# Shaping a nanobody against a bacterial cupin protein

The target is a bacterial cupin domain-containing protein, possibly just one domain of it. The site combines a strand near its N-terminus with nearby hydrophobic helix and loop residues.

Target: MTSAYMQYPTGLDFCPLLEGLERDHCQCPHWGYVIEGSIRVNYEDGTEEVVGAGEIYYWPSGHTVFVEEAVKMVEFSPHDQMSQVLAHVVGKL

Starting nanobody: QVQLVESGGGLVQVGGSLRLSCVVSGSVSNLNYIGWYRQAPGKRREMVADIYADIMLFYAGSVKGRFTISRDNAKKTSYLQMNNVKPEDTGVYYCRLIDGGDYWGQGTQVTVSS

Structures and outcomes alike come from computation, with no experiment behind them. Numbering runs sequentially along each chain, not by an antibody scheme. Each mutant is built on and compared with the reference, the best design so far.

## 1. Position 52

The binder's Tyr52, in CDR2, rests against target Leu93. Would methionine in its place help or hurt? Hurt, the prediction says. Methionine still reaches Leu93, so the contacts leave the loss unexplained.

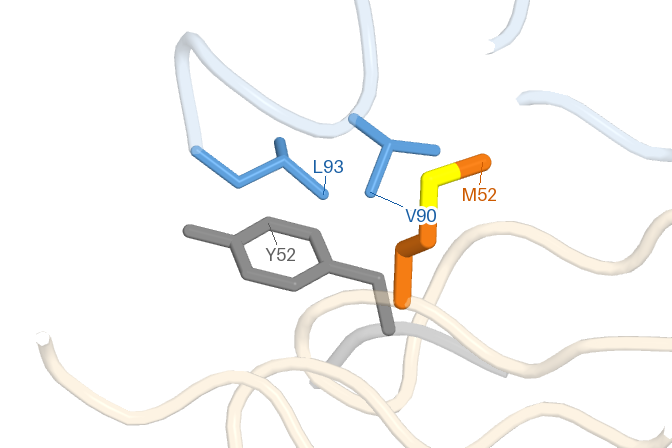
Methionine replacing Tyr52 near target Val90 and Leu93, with old side chains gray, new ones orange and target residues blue. Here and below, any dashes link polar atoms that lie close in one sampled model; some don't hold up in repeat predictions, and the text doesn't count them.

## 2. Positions 33 and 59

The binder's Tyr33, in CDR1, covers target Val90 and Leu93, while its Tyr59 lies against target Tyr5, their backbones hydrogen-bonded. Do tryptophan in place of Tyr33 and arginine in place of Tyr59 make a stronger binder? No, a far weaker one is predicted. No reliable placement emerges, and either substitution could be responsible.

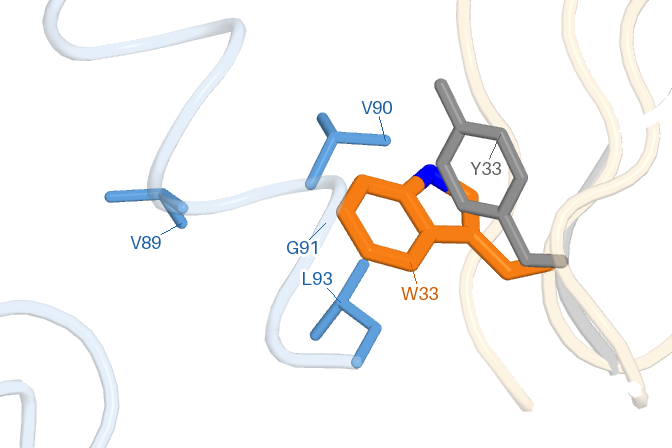
Tryptophan replacing Tyr33, overlaid on the earlier pose, near target Val89, Val90, Gly91 and Leu93.

## 3. Position 96

The binder's Arg96, in CDR3, only grazes target Val90. Would glutamine in its place bind less well? Yes, less well, as modelled. Glutamine makes no lasting contact, though so faint a touch hardly explains the loss.

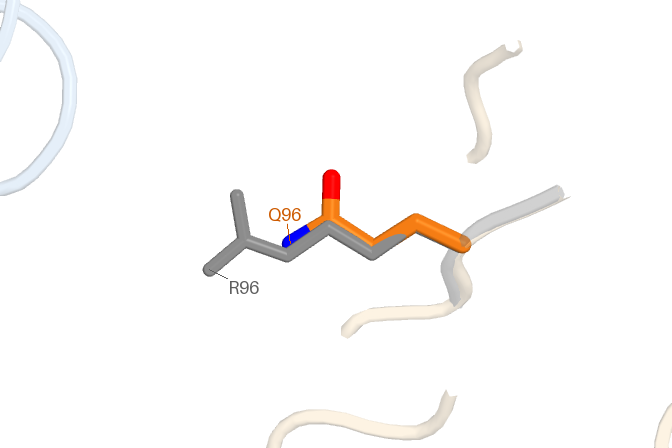
Glutamine replacing Arg96, with the old binder overlaid on the new pose and no target residue close enough to draw.

## 4. Positions 33, 57 and 59

The binder's Tyr33 covers target Val90 and Leu93, and its Leu57 and Tyr59 pair backbones with target Gln7 and Tyr5. Do asparagine in place of Tyr33, isoleucine in place of Leu57 and lysine in place of Tyr59 compromise binding? Yes, predicted binding is badly compromised. The complex becomes uncertain, perhaps because helix packing and strand pairing are disturbed together.

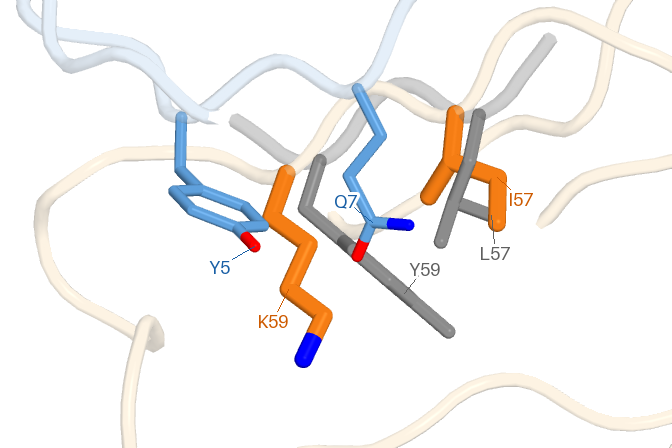
Isoleucine replacing Leu57 and lysine replacing Tyr59, near target Tyr5 and Gln7.

## 5. Position 53

The binder's Ala53 has no steady partner on the target. Does methionine in its place hurt binding? No, it is predicted to help. Methionine finds no steady partner either, so contacts offer no explanation. This mutant becomes the reference.

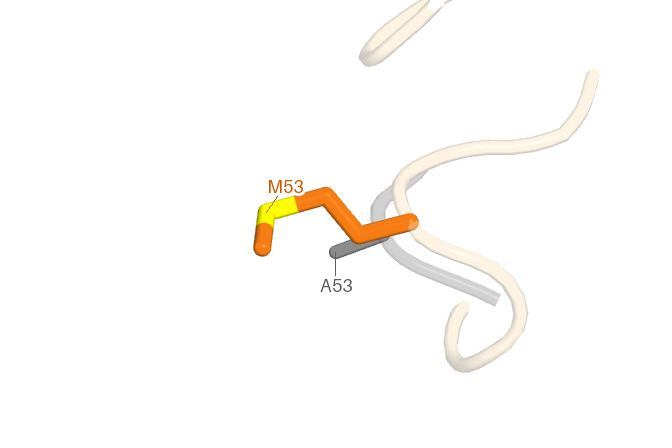
Methionine replacing Ala53, with no target residue close enough to draw.

## 6. Positions 52 and 57

The binder's Tyr52 touches target Leu93, and its Leu57 pairs with target Gln7. How does binding shift, if at all, with proline in place of both? Sharply downward, by prediction. No trustworthy pose is found. Proline lacks a backbone amide hydrogen and restricts the chain, which could spoil the pairing or distort CDR2.

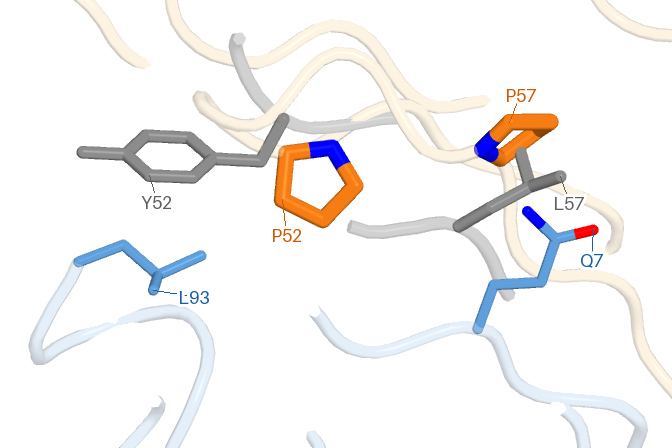
Prolines replacing Tyr52 and Leu57, overlaid on the earlier pose, near target Gln7 and Leu93.

## 7. Positions 34, 52 and 58

The binder's Ile34 has no steady contact, its Tyr52 meets target Leu93, and its Phe58 spans target Ala4, Met6 and Leu86. Would valine in place of Ile34, methionine in place of Tyr52 and isoleucine in place of Phe58 help or hurt? Hurt, as computed. Val34 stays uninvolved, Met52 keeps Leu93, and Ile58 holds only Met6. The binder's Arg44 gains target His79 and its Met56 gains target Phe14, apparently without compensating.

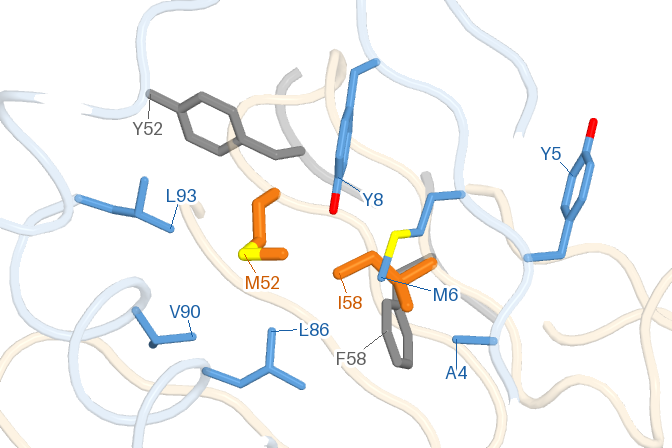
Methionine replacing Tyr52 and isoleucine replacing Phe58, near target Ala4, Met6, Leu86 and Leu93.

## 8. Position 58

The binder's Phe58 bridges target Ala4, Met6 and Leu86. Does isoleucine alone in its place make a stronger binder? No, predicted binding is far weaker. Isoleucine trades Ala4 for target Tyr8. The binder's Tyr52 gains a hydrogen bond to the target's Leu93 backbone, while its Tyr33 loses that leucine, so the cost may lie in wider rearrangement.

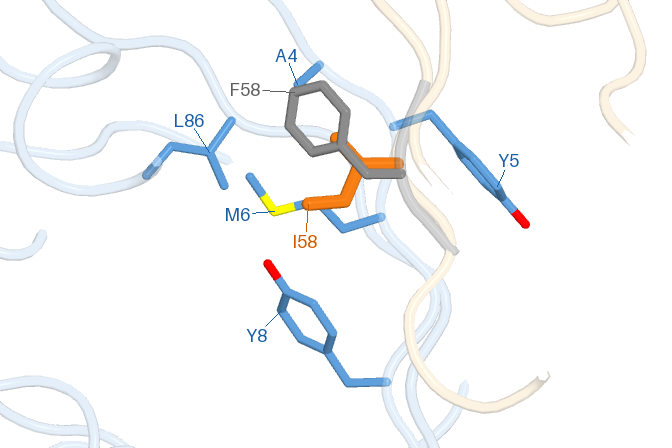
Isoleucine replacing Phe58, near target Ala4, Met6, Tyr8 and Leu86.

## 9. Positions 52 and 58

The binder's Tyr52 meets target Leu93, and its Phe58 meets target Ala4, Met6 and Leu86. Would methionine in place of Tyr52 with isoleucine in place of Phe58 bind less well? Yes, in the prediction. Met52 keeps Leu93, and Ile58 touches target Met6 and Tyr8. The loss is milder than with Ile58 alone, suggesting the positions influence each other.

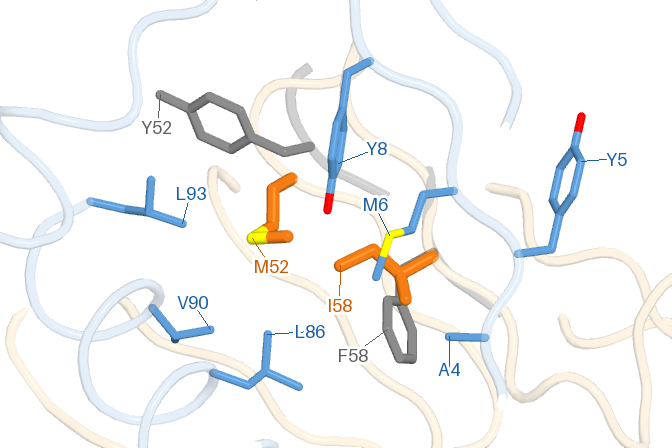
Methionine replacing Tyr52 and isoleucine replacing Phe58, near target Met6, Tyr8, Leu86 and Leu93.

## 10. Positions 33, 55 and 96

The binder's Tyr33 covers target Val90 and Leu93, its Ile55 touches target Pro9, and its Arg96 brushes Val90. Do aspartate in place of Tyr33, leucine in place of Ile55 and lysine in place of Arg96 compromise binding? Yes, severely, as modelled. Leu55 keeps Pro9, but Asp33 only skims its partners and Lys96 has none. A short, charged side chain probably suits that greasy patch poorly.

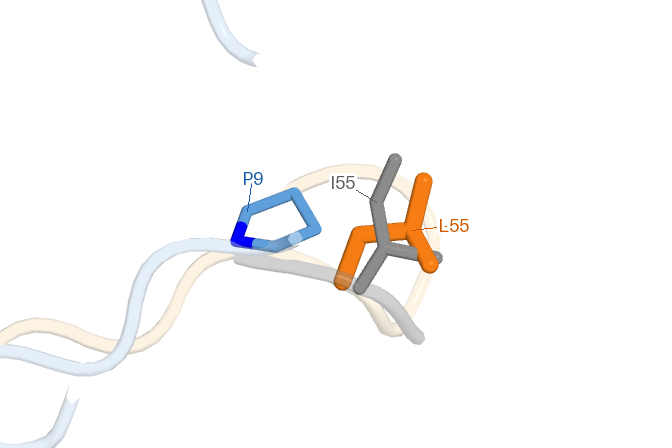
Leucine replacing Ile55, beside target Pro9.

## 11. Position 52

The binder's Tyr52 still rests on target Leu93, now with Met53 next door. Does methionine in place of Tyr52 hurt here? Yes, the predicted loss is large. The Leu93 contact survives, again leaving the cause unclear.

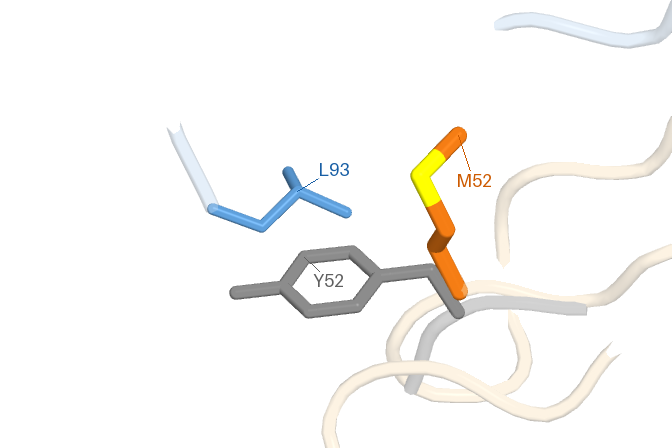
Methionine replacing Tyr52, beside target Leu93.

## 12. Positions 33 and 96

The binder's Tyr33 lies over target Val90 and Leu93, and its Arg96 grazes Val90. How does binding shift with aspartate in place of Tyr33 and lysine in place of Arg96? Steeply downward, as computed. Asp33 only brushes Val90, and Lys96 makes no lasting contact. This pair suffices for a large loss without Leu55.

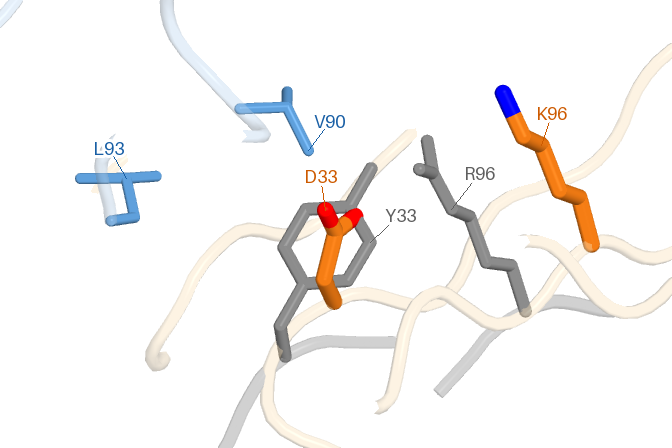
Aspartate replacing Tyr33 and lysine replacing Arg96, near target Val90 and Leu93.

## 13. Position 33

Would glutamate alone in place of the binder's Tyr33, which covers target Val90 and Leu93, help or hurt? It is predicted to hurt greatly. Glutamate scarcely reaches either, and new packing by the binder's Tyr52, Ile55 and Phe58 brings no rescue. This isolates position 33, where a carboxylate seems a poor substitute for a ring against hydrophobic side chains.

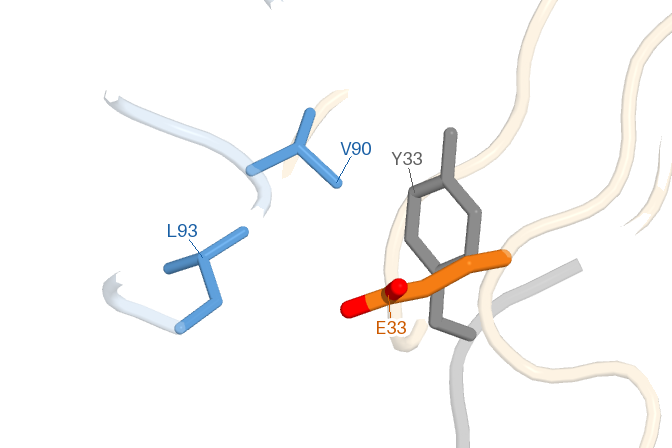
Glutamate replacing Tyr33, near target Val90 and Leu93.

## 14. Positions 52, 55 and 99

The binder's Tyr52 touches target Leu93, its Ile55 touches target Pro9, and its Asp99 has no steady contact. Do methionine in place of Tyr52, asparagine in place of Ile55 and tyrosine in place of Asp99 make a stronger binder? Yes, stronger by prediction, and all three enter the reference.

Met52 keeps Leu93, Asn55 skims target Gln7 and Pro9, and Tyr99 stays uninvolved. The binder's Met53 now engages target Leu17 and Leu93, and its Met56 reaches target Phe14, while its Arg44 loses a salt bridge to target Asp80. The added hydrophobic packing may explain the gain, but no single substitution can claim it.

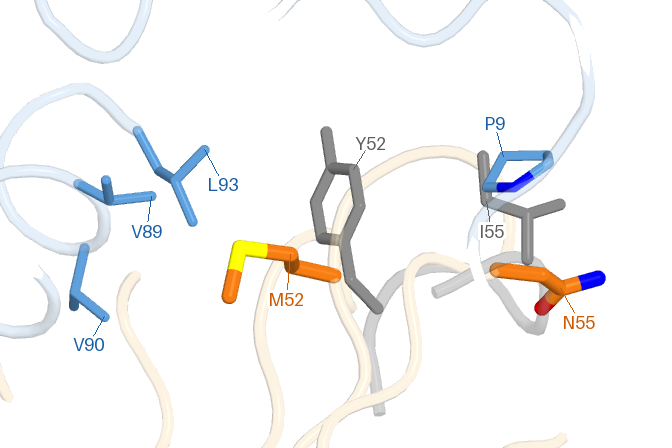
Methionine replacing Tyr52 and asparagine replacing Ile55, near target Pro9, Val89, Val90 and Leu93.

## 15. Positions 34 and 58

The binder's Ile34 has no steady contact, and its Phe58 now touches target Ala4, Met6, Met82 and Leu86. Would valine in place of Ile34 with isoleucine in place of Phe58 bind less well? No, it is expected to bind better, and it becomes the reference. Val34 stays uninvolved, Ile58 holds only Met6, and the binder's Met56 loses target Leu17. Contacts do not explain the gain, and since Ile58 featured in earlier losses, context probably matters.

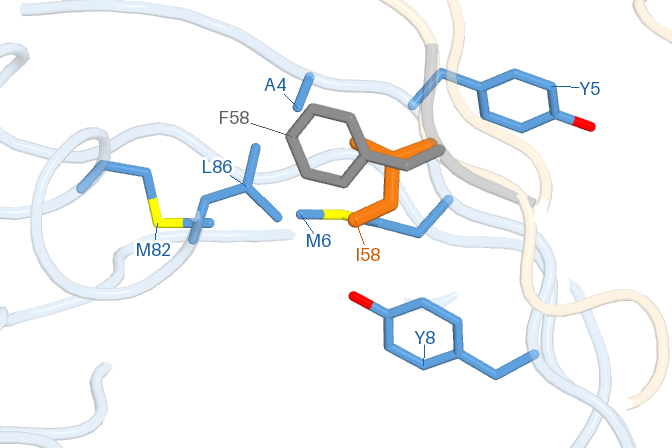
Isoleucine replacing Phe58, near target Ala4, Met6, Met82 and Leu86.

## 16. Positions 52, 53 and 55

The binder's Met52 touches target Leu93, its Met53 touches target Leu17 and Leu93, and its Asn55 skims target Gln7 and Pro9. Do tyrosine in place of Met52, glycine in place of Met53 and isoleucine in place of Asn55 compromise binding? Yes, heavily, as predicted.

Tyr52 meets target Val90 and Leu93, Ile55 meets target Leu12 and Leu93, and the salt bridge returns. But Gly53 makes no steady contact, the binder's Tyr33 loses both partners, and its Met56 loses target Phe14. Those losses plausibly outweigh the gains.

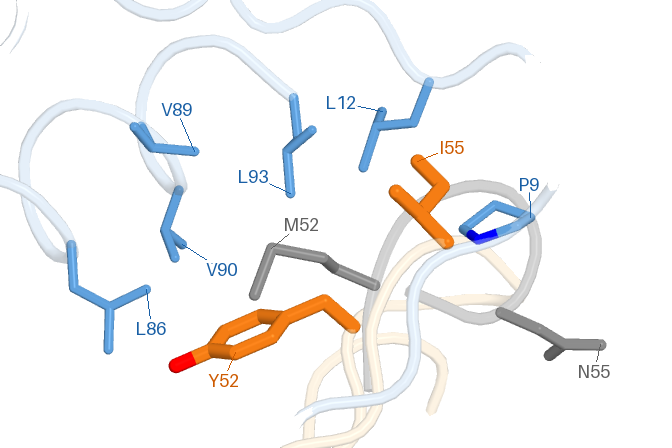
Tyrosine replacing Met52 and isoleucine replacing Asn55, near target Pro9, Leu12, Val90 and Leu93.

## What the target wants

Mutant 15 is the overall best, predicted to bind far better than the start, with a confidently modelled interface. It carries Val34, Met52, Met53, Asn55, Ile58 and Tyr99.

Final nanobody: QVQLVESGGGLVQVGGSLRLSCVVSGSVSNLNYVGWYRQAPGKRREMVADIMMDNMLIYAGSVKGRFTISRDNAKKTSYLQMNNVKPEDTGVYYCRLIYGGDYWGQGTQVTVSS

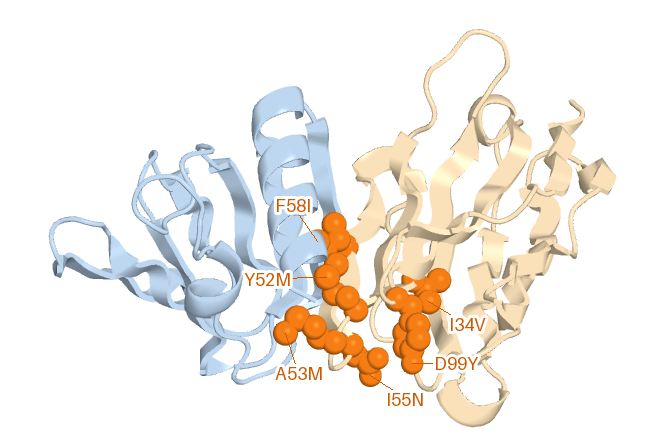
The final complex, with the target pale blue, the binder pale orange and side chains differing from the start as orange spheres.

The predictions favor a paired backbone edge, with binder Leu57, Tyr59 and Gly61 hydrogen-bonded to target Gln7, Tyr5 and Ser3, and binder Lys64 against target Tyr5 and Val74.

Beside it, they favor hydrophobic side chains. Binder Tyr33, Met52, Met53 and Ile98 together cover target Leu17, Val90 and Leu93. Binder Met56 covers target Tyr8, Leu12 and Phe14, and binder Ile58 meets target Met6. The salt bridge appears dispensable.

They disfavor acids at binder position 33, paired prolines at 52 and 57, and glutamine at 96. Met52 and Ile58 each lose when introduced alone, so the predictions support them only alongside the other retained substitutions.